Nanobody design against a heavy metal-associated domain-containing protein from Lactobacillales

The target is a heavy metal-associated domain-containing protein from Lactobacillales, with this sequence: MMNEVNSSHKWLLEGIDCANCAAKVERGVASIPGVTESNVNFMTKTLRFEVSDEQENLTLANIQEKLTSWNQTLL

Starting nanobody, numbered sequentially along the chain: EVQLVESGGGLVQAGGSLRLSCVASGITVSTANLAWYRQPPGNERDWVATILPHLIVYADSVKGRFTVSRDNAKNTLYLQMNSLEPEDTATYYCWDYKNRIWGQGTLVTVSS

Predicted complex (target, then binder):
């Protein structure tokens, strides 16, 4: 049942304790090339985003790298 | 020099549990940005979870079943895997974002 390369992702963000921190993650992920939607639900601690290009693995890696650079500023 | 050494892999029945260890040297696990990845046989490495000093991020496929933790006294990162499924069969690696270093991997085989 392989129809598309594009995918929706849902990641659990354990440790997000403020709405401003959640908003920073949401906006930061949205700014990464290849990401078409980004939403952080503060109540469920869930980041949802969509990747619409063929280089999904690279885009995911870029998101991971972005998260490591925000570590100090989120807290 | 930075080294990461995974251990704890083995054969386990579906529904079972297993705890993997990643022992680090040359870095301090409590302040490092680390991750668990896995590589199913014949496939690419898949991200499992990232642990930062103040934030843990899990892939949806393992949410609620896997838990990452640190033991600072042993400079060790753990992956507790519960409710294992055959699809979890893979070689599991830890990764250090800063130094771009992989461990050697530890094989987990989940039988039905």
């Amino acid at each position: 049942m392989m129809n598309e390369v594009n995918s929706s992702h849902k990641w659990l963000l354990e440790g997000i304790d403020c709405a401003n921190c959640a908003a920073k993650v949401e906006r930061g992920v949205a700014s990464i090339p290849g990401v078409t939607e980004s939403n952080v639900n503060f109540m469920t601690k869930t980041l949802r985003f969509e990747v619409s290009d063929e280089q999904e693995n690279l885009t995911l890696a870029n998101i991971q790298e972005k998260l490591t650079s925000w570590n100090q500023t989120l807290l | 020099e930075v080294q990461l050494v995974e251990s704890g892999g083995g054969l386990v029945q579906a529904g079972g549990s297993l705890r993997l260890s990643c022992v680090a040297s040359g870095i301090t696990v409590s302040t490092a940005n680390l991750a668990w990845y896995r590589q199913p046989p014949g496939n690419e490495r898949d991200w499992v979870a990232t642990i930062l000093p103040h934030l843990i991020v899990y892939a949806d496929s393992v949410k609620g079943r896997f838990t990452v933790s640190r033991d600072n006294a042993k400079n060790t990162l753990y992956l507790q895997m519960n409710s294992l499924e055959p699809e979890d069969t893979a070689t599991y690696y830890c990764w250090d974002y800063k130094n771009r270093i992989w461990g050697q991997g530890t094989l987990v085989t989940v039988s039905s």

The structures described here and the effects of all sequence changes are computed predictions rather than measurements.

1. Changing leucine 55 to isoleucine in the binder's CDR2 ranks far lower than the starting design, which remains the incumbent. Leu55 rests against target Leu13, Gly15 and Ile16, whereas the variant has no reliably predicted binding mode. The two side chains are alike in size and hydrophobicity, so the likely problem is shape: isoleucine branches right next to the backbone.

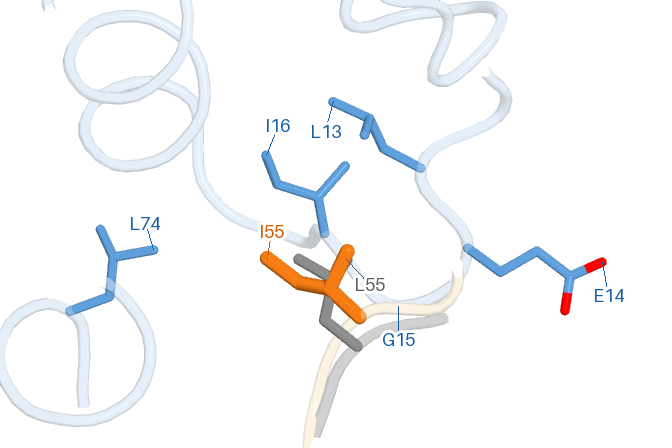
Leucine 55 to isoleucine, with the old side chain in gray, the new one in orange, and target residues including Leu13, Gly15 and Ile16 in blue. In every panel, a dashed line is a polar contact in that particular model; the description keeps to bonds found in a majority of the models.

2. In CDR1, asparagine 33 to serine is computed to be unfavorable, and the incumbent stays. Asn33 lies against Thr68 on a target helix. The shorter serine may not reach that far, but the variant's placement is too uncertain to confirm this.

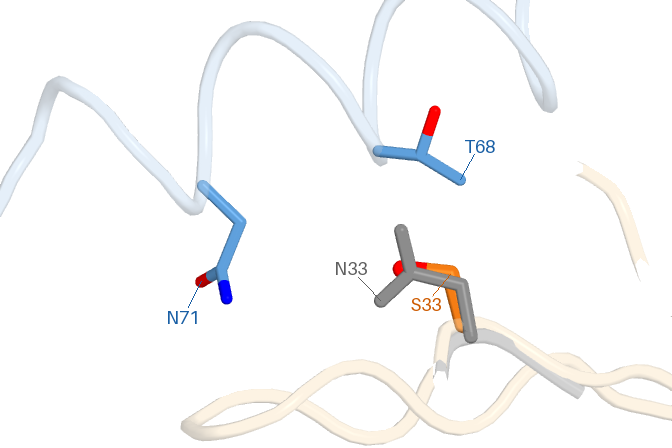
Asparagine 33 to serine, beside target Thr68 and Asn71.

3. The CDR2 substitution leucine 52 to glutamine is predicted to destabilize the complex greatly and is dropped. Leu52 also contacts target Thr68, and with glutamine no dependable arrangement of the two chains emerges. A polar amide may be costly to bury here without a hydrogen-bonding partner.

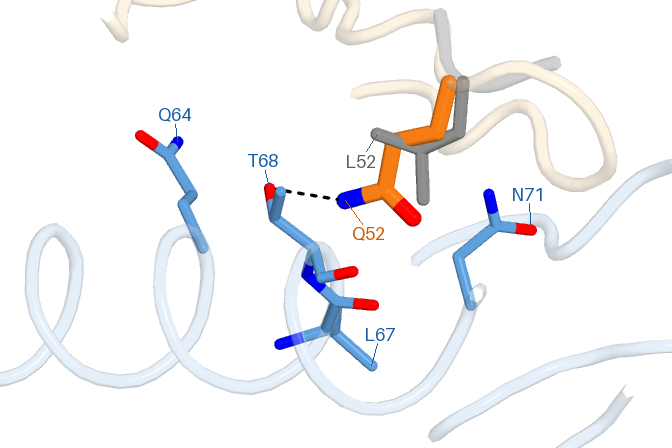
Leucine 52 to glutamine, with target Gln64, Leu67, Thr68 and Asn71.

4. Threonine 50 to alanine, also in CDR2, ranks lower than the incumbent. Thr50 forms a hydrogen bond to target Gln64, which an alanine side chain cannot do. That loss is a plausible cause, although the variant cannot be placed on the target with confidence.

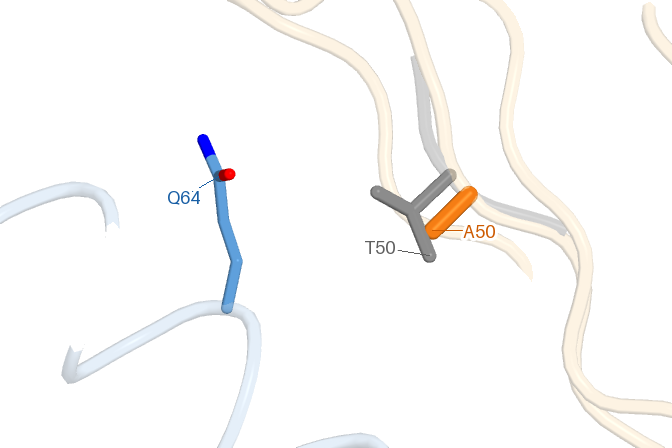
Threonine 50 to alanine, next to target Gln64.

5. The change of isoleucine 56 to alanine in CDR2 is disfavored by the calculation. Ile56 pairs backbone to backbone with Glu14 on a target strand and also packs against it. The variant's binding mode is unresolved. Since alanine could still make the backbone hydrogen bond, the cost may lie in lost packing or a weaker preference for strand geometry.

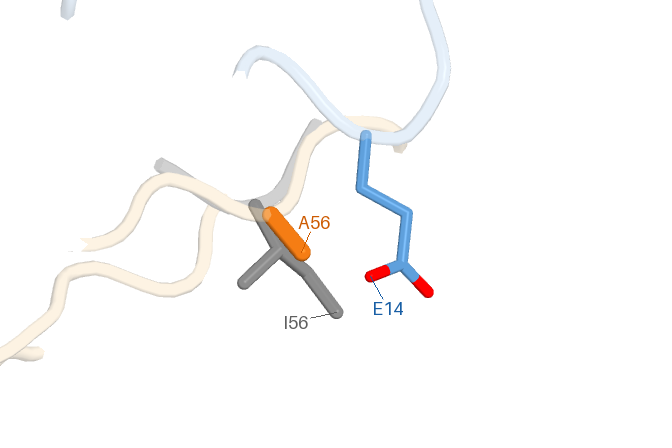
Isoleucine 56 to alanine near target Glu14, with the variant laid onto the earlier design's pose.

6. Two CDR2 substitutions, proline 53 to glycine and leucine 55 to tyrosine, together rank far lower, and neither is kept. In the incumbent, Pro53 only grazes target Asn71, while Leu55 meets target Leu13, Gly15 and Ile16. Glycine may loosen the loop, or the tyrosine hydroxyl may suit that nonpolar patch poorly. The variant yields no trustworthy contacts, and the two effects cannot be separated.

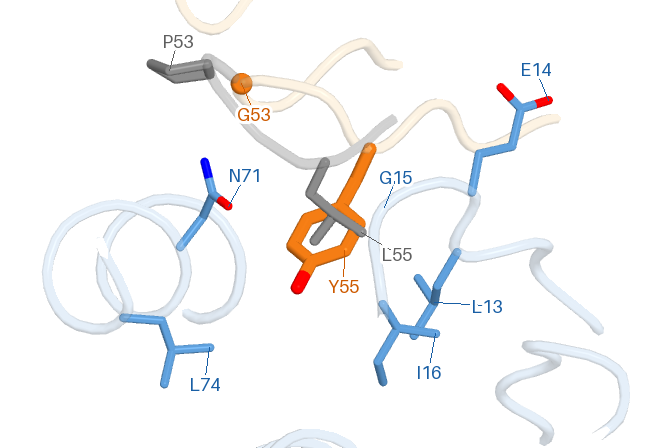
Proline 53 to glycine and leucine 55 to tyrosine, with target Leu13, Ile16, Asn71 and Leu74.

7. Leucine 55 to valine in CDR2 is computed to be strongly unfavorable. The packing against target Leu13, Gly15 and Ile16 gives way to a poorly defined complex. Valine shares isoleucine's branch at the beta carbon, which strengthens the inference that this site needs bulk farther from the backbone.

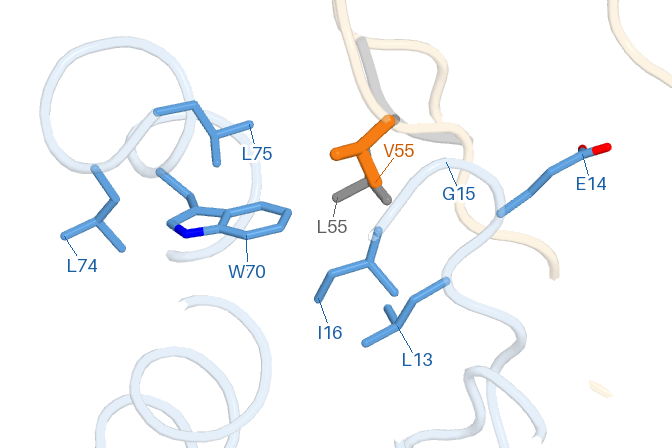
Leucine 55 to valine, among target residues including Leu13, Ile16, Trp70 and Leu74.

8. With threonine 50 to asparagine in CDR2, the design ranks far lower than the incumbent. Asparagine could in principle replace the hydrogen bond from Thr50 to target Gln64, but no convincing bound structure results. Taken with the alanine trial, this suggests that both the hydroxyl and the compact shape of threonine matter.

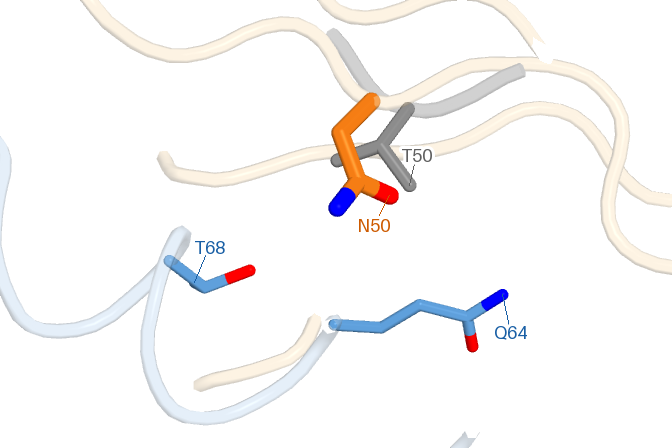
Threonine 50 to asparagine, beside target Gln64 and Thr68.

9. Valine 57 to methionine in CDR2 is predicted to destabilize the complex, so the starting design is still the incumbent. Val57 sits against Trp11 and Leu13 on the target strand. Where methionine would lie is uncertain, but its long, flexible chain may fit this hydrophobic surface less well than compact valine.

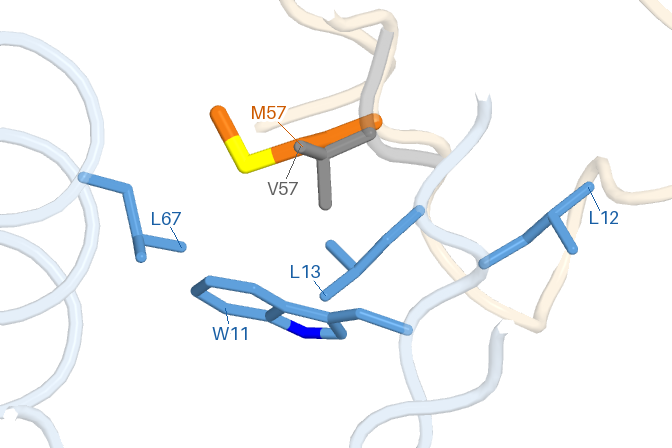
Valine 57 to methionine, with target Trp11, Leu12, Leu13 and Leu67.

10. Leucine 52 to alanine in CDR2 ranks higher, and this design becomes the incumbent. Ala52 still touches target Thr68, and its neighbors adjust: binder Asn33 gains a hydrogen bond to Thr68, Leu55 reaches target Leu67, and Tyr97 meets target Glu65. Binder Leu55 and Ile56 give up packing on target Gly15 and Glu14, respectively. A small side chain probably lets the target helix settle against the binder in a way that neither leucine nor glutamine allows.

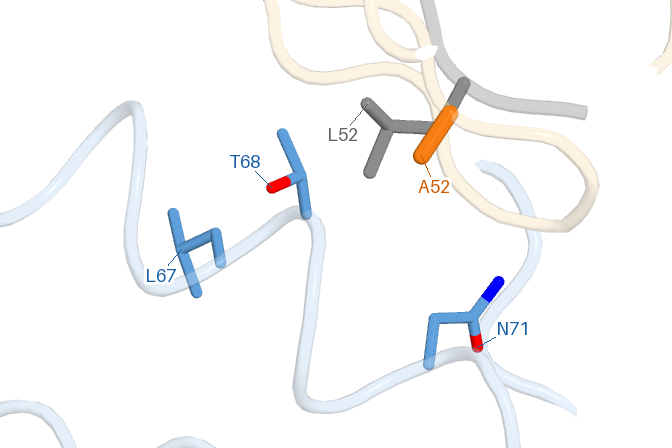
Leucine 52 to alanine, facing target Leu67, Thr68 and Asn71.

11. Combining leucine 55 to arginine in CDR2 with tyrosine 97 to arginine in CDR3 is strongly disfavored by the calculation, and both are discarded. In the incumbent, Leu55 contacts target Ile16 and Leu67, and Tyr97 lies against target Glu65 and Thr68. The variant has no well-defined position on the target. A charge in the hydrophobic patch could be responsible, as could the loss of the aromatic ring.

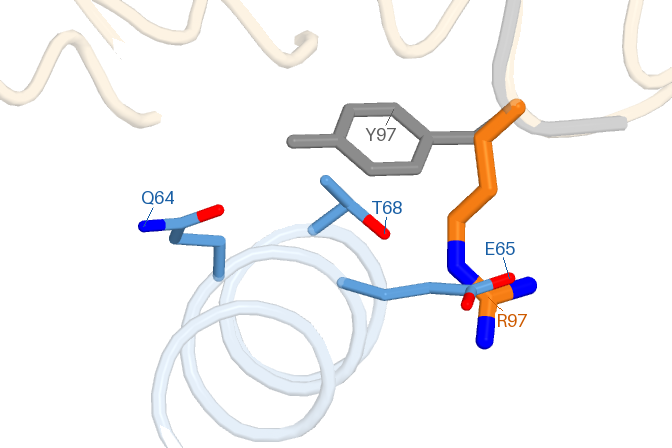
Tyrosine 97 to arginine near target Gln64, Glu65 and Thr68, with the variant laid onto the earlier design's pose.

12. Combining asparagine 33 to glycine in CDR1 with leucine 55 to phenylalanine in CDR2 is predicted to stabilize the complex greatly, and both enter the incumbent. Gly33 loses asparagine's hydrogen bond to target Thr68 and only brushes Thr68 and Gln72. Phe55 keeps target Ile16 and Leu67, adds Leu13, Gly15 and Asn71, and makes a backbone hydrogen bond to Asn71. Elsewhere, binder Thr31 gains a backbone hydrogen bond to target Gln72, Thr50 regains its bond to target Gln64, and Ala52 shifts from target Thr68 to Asn71. The ring may fill the hydrophobic patch while glycine makes room for the helix, but neither substitution is tested alone.

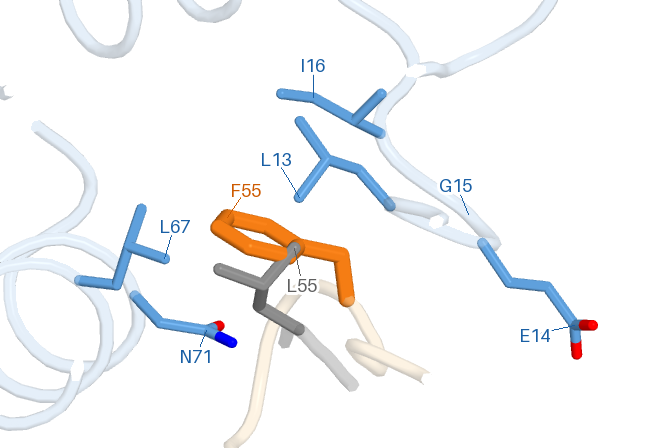
Leucine 55 to phenylalanine, among target residues including Leu13, Ile16, Leu67 and Asn71.

13. Isoleucine 56 to tryptophan in CDR2 ranks far lower and is not kept. Trp56 preserves the backbone hydrogen bond with target Glu14 and even adds packing against that residue, so the contacts do not explain the result.

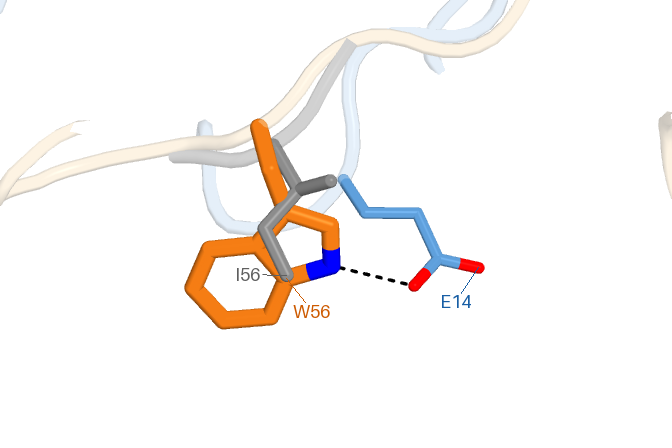
Isoleucine 56 to tryptophan, next to target Glu14.

14. The CDR2 substitution proline 53 to arginine is favored by the calculation and joins the incumbent. Pro53 leans on target Gln72. Arg53 retains that contact and adds a backbone hydrogen bond to it, while binder Ala52 now reaches Gln72 too. No salt bridge appears for the arginine, so the gain may come from freeing the backbone of proline's ring rather than from charge.

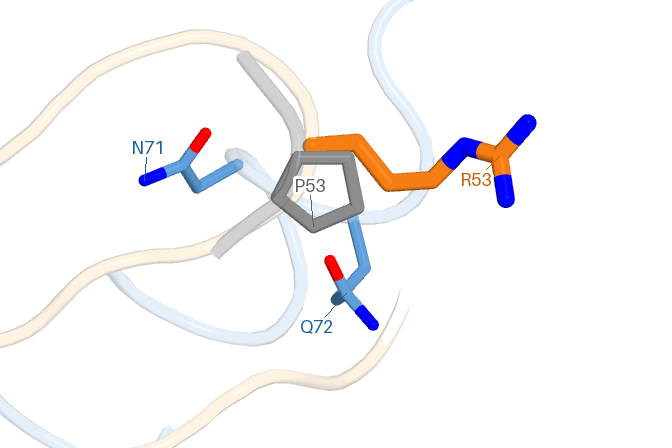
Proline 53 to arginine, beside target Asn71 and Gln72.

15. At the same position, arginine 53 to tyrosine is computed to be highly unfavorable, and Arg53 stays. Tyr53 lies against target Asn71 instead of Gln72 and lacks the backbone hydrogen bond. Binder Ala52 also loses Gln72, and binder His54 and Phe55 lose their backbone hydrogen bonds to Asn71. The bulky ring appears to pull the loop out of position, at a cost that a new hydrogen bond from binder Tyr58 to target Glu14 does not offset.

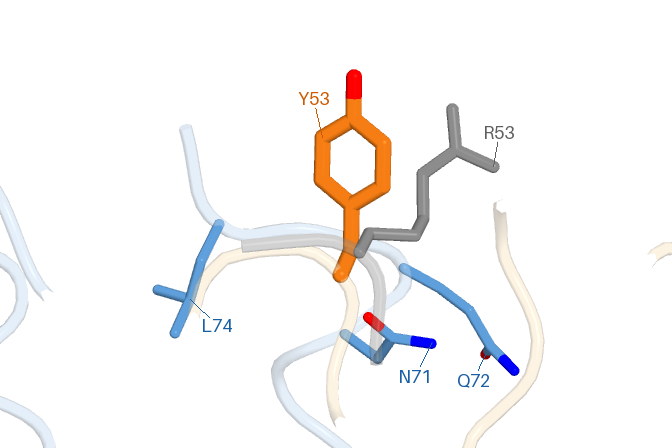
Arginine 53 to tyrosine, with target Asn71, Gln72 and Leu74.

16. In CDR3, tyrosine 97 to asparagine is predicted to destabilize the complex severely and is dropped. Tyr97 hydrogen bonds to target Gln64 and covers Glu65 and Thr68, whereas Asn97 retains only Thr68. Binder Arg53 also loses its backbone hydrogen bond to target Gln72. Asparagine seems too short to span this face of the helix.

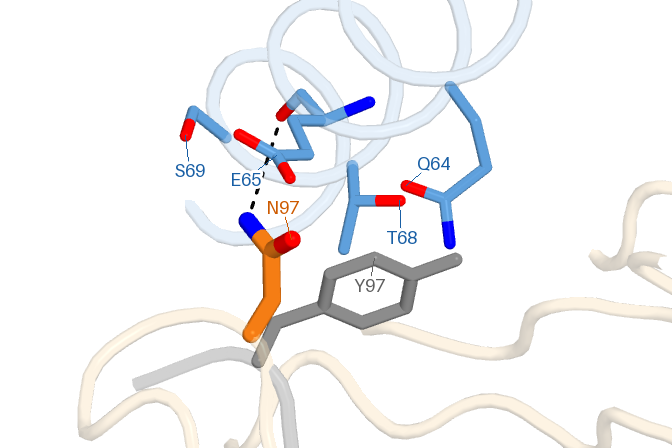
Tyrosine 97 to asparagine, facing target Gln64, Glu65, Thr68 and Ser69.

17. Arginine 53 to threonine in CDR2 ranks about level with the incumbent, which keeps Arg53. Thr53 preserves both the packing and the backbone hydrogen bond with target Gln72, and adds a further hydrogen bond to it without evident benefit. The similar showing of such different side chains supports the view that the backbone interaction matters more than charge.

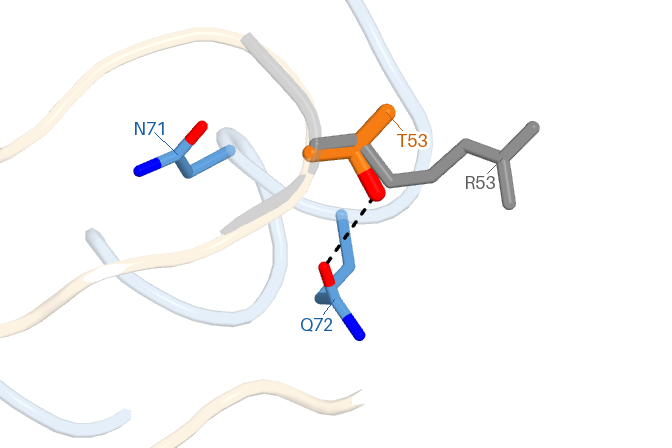
Arginine 53 to threonine, beside target Asn71 and Gln72.

The best design overall comes from trial 14 and ranks far higher than the start, with a confidently predicted interface. It carries asparagine 33 to glycine, leucine 52 to alanine, proline 53 to arginine and leucine 55 to phenylalanine.

Final sequence: EVQLVESGGGLVQAGGSLRLSCVASGITVSTAGLAWYRQPPGNERDWVATIARHFIVYADSVKGRFTVSRDNAKNTLYLQMNSLEPEDTATYYCWDYKNRIWGQGTLVTVSS

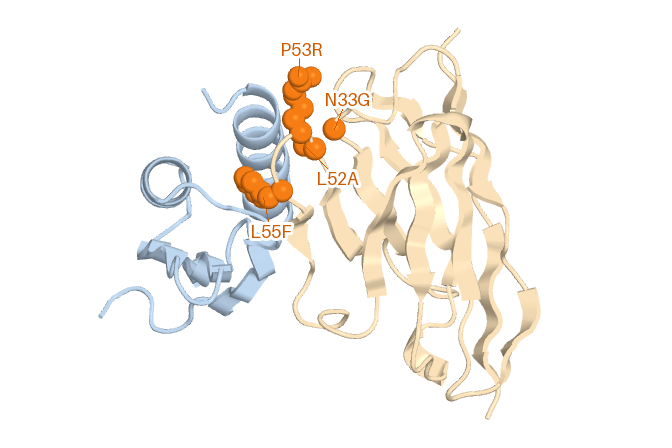
The whole final complex, with the target in pale blue, the binder in pale orange, and the side chains that differ from the start as orange spheres.

The predictions favor a binder whose CDR2 engages both the target's strand and its helix. Along the strand, binder Ile56 and Tyr58 pair through their backbones with target Glu14 and Leu12, while binder Val57 covers target Trp11, Leu13 and Leu67. Beta-branched hydrophobic residues are preferred at 56 and 57 over the alternatives tried. Between strand and helix, position 55 appears to need a large nonpolar side chain without a beta branch. Phenylalanine there reaches target Leu13, Gly15, Ile16, Leu67, Asn71 and Leu74, though its predicted benefit is seen only together with Gly33.

Along the helix, the calculation favors binder Thr50 and Tyr97 as hydrogen-bonding partners for target Gln64, with the tyrosine ring lying across target Glu65 and Thr68. It also favors a small residue at 52, and arginine or threonine at 53, in a loop that makes backbone hydrogen bonds to target Asn71 and Gln72. Binder Trp47 packs against target Trp11 and Gln64, and binder Asp60 and Arg100 form salt bridges with target Lys10 and Glu65, but no trial tests their contributions.

The predictions argue against isoleucine or valine at 55, alanine or asparagine at 50, glutamine at 52, tyrosine at 53, alanine or tryptophan at 56, methionine at 57, asparagine at 97 and, in the starting design, serine at 33. Gly53 with Tyr55, and Arg55 with Arg97, are disfavored as pairs, with their separate effects unknown.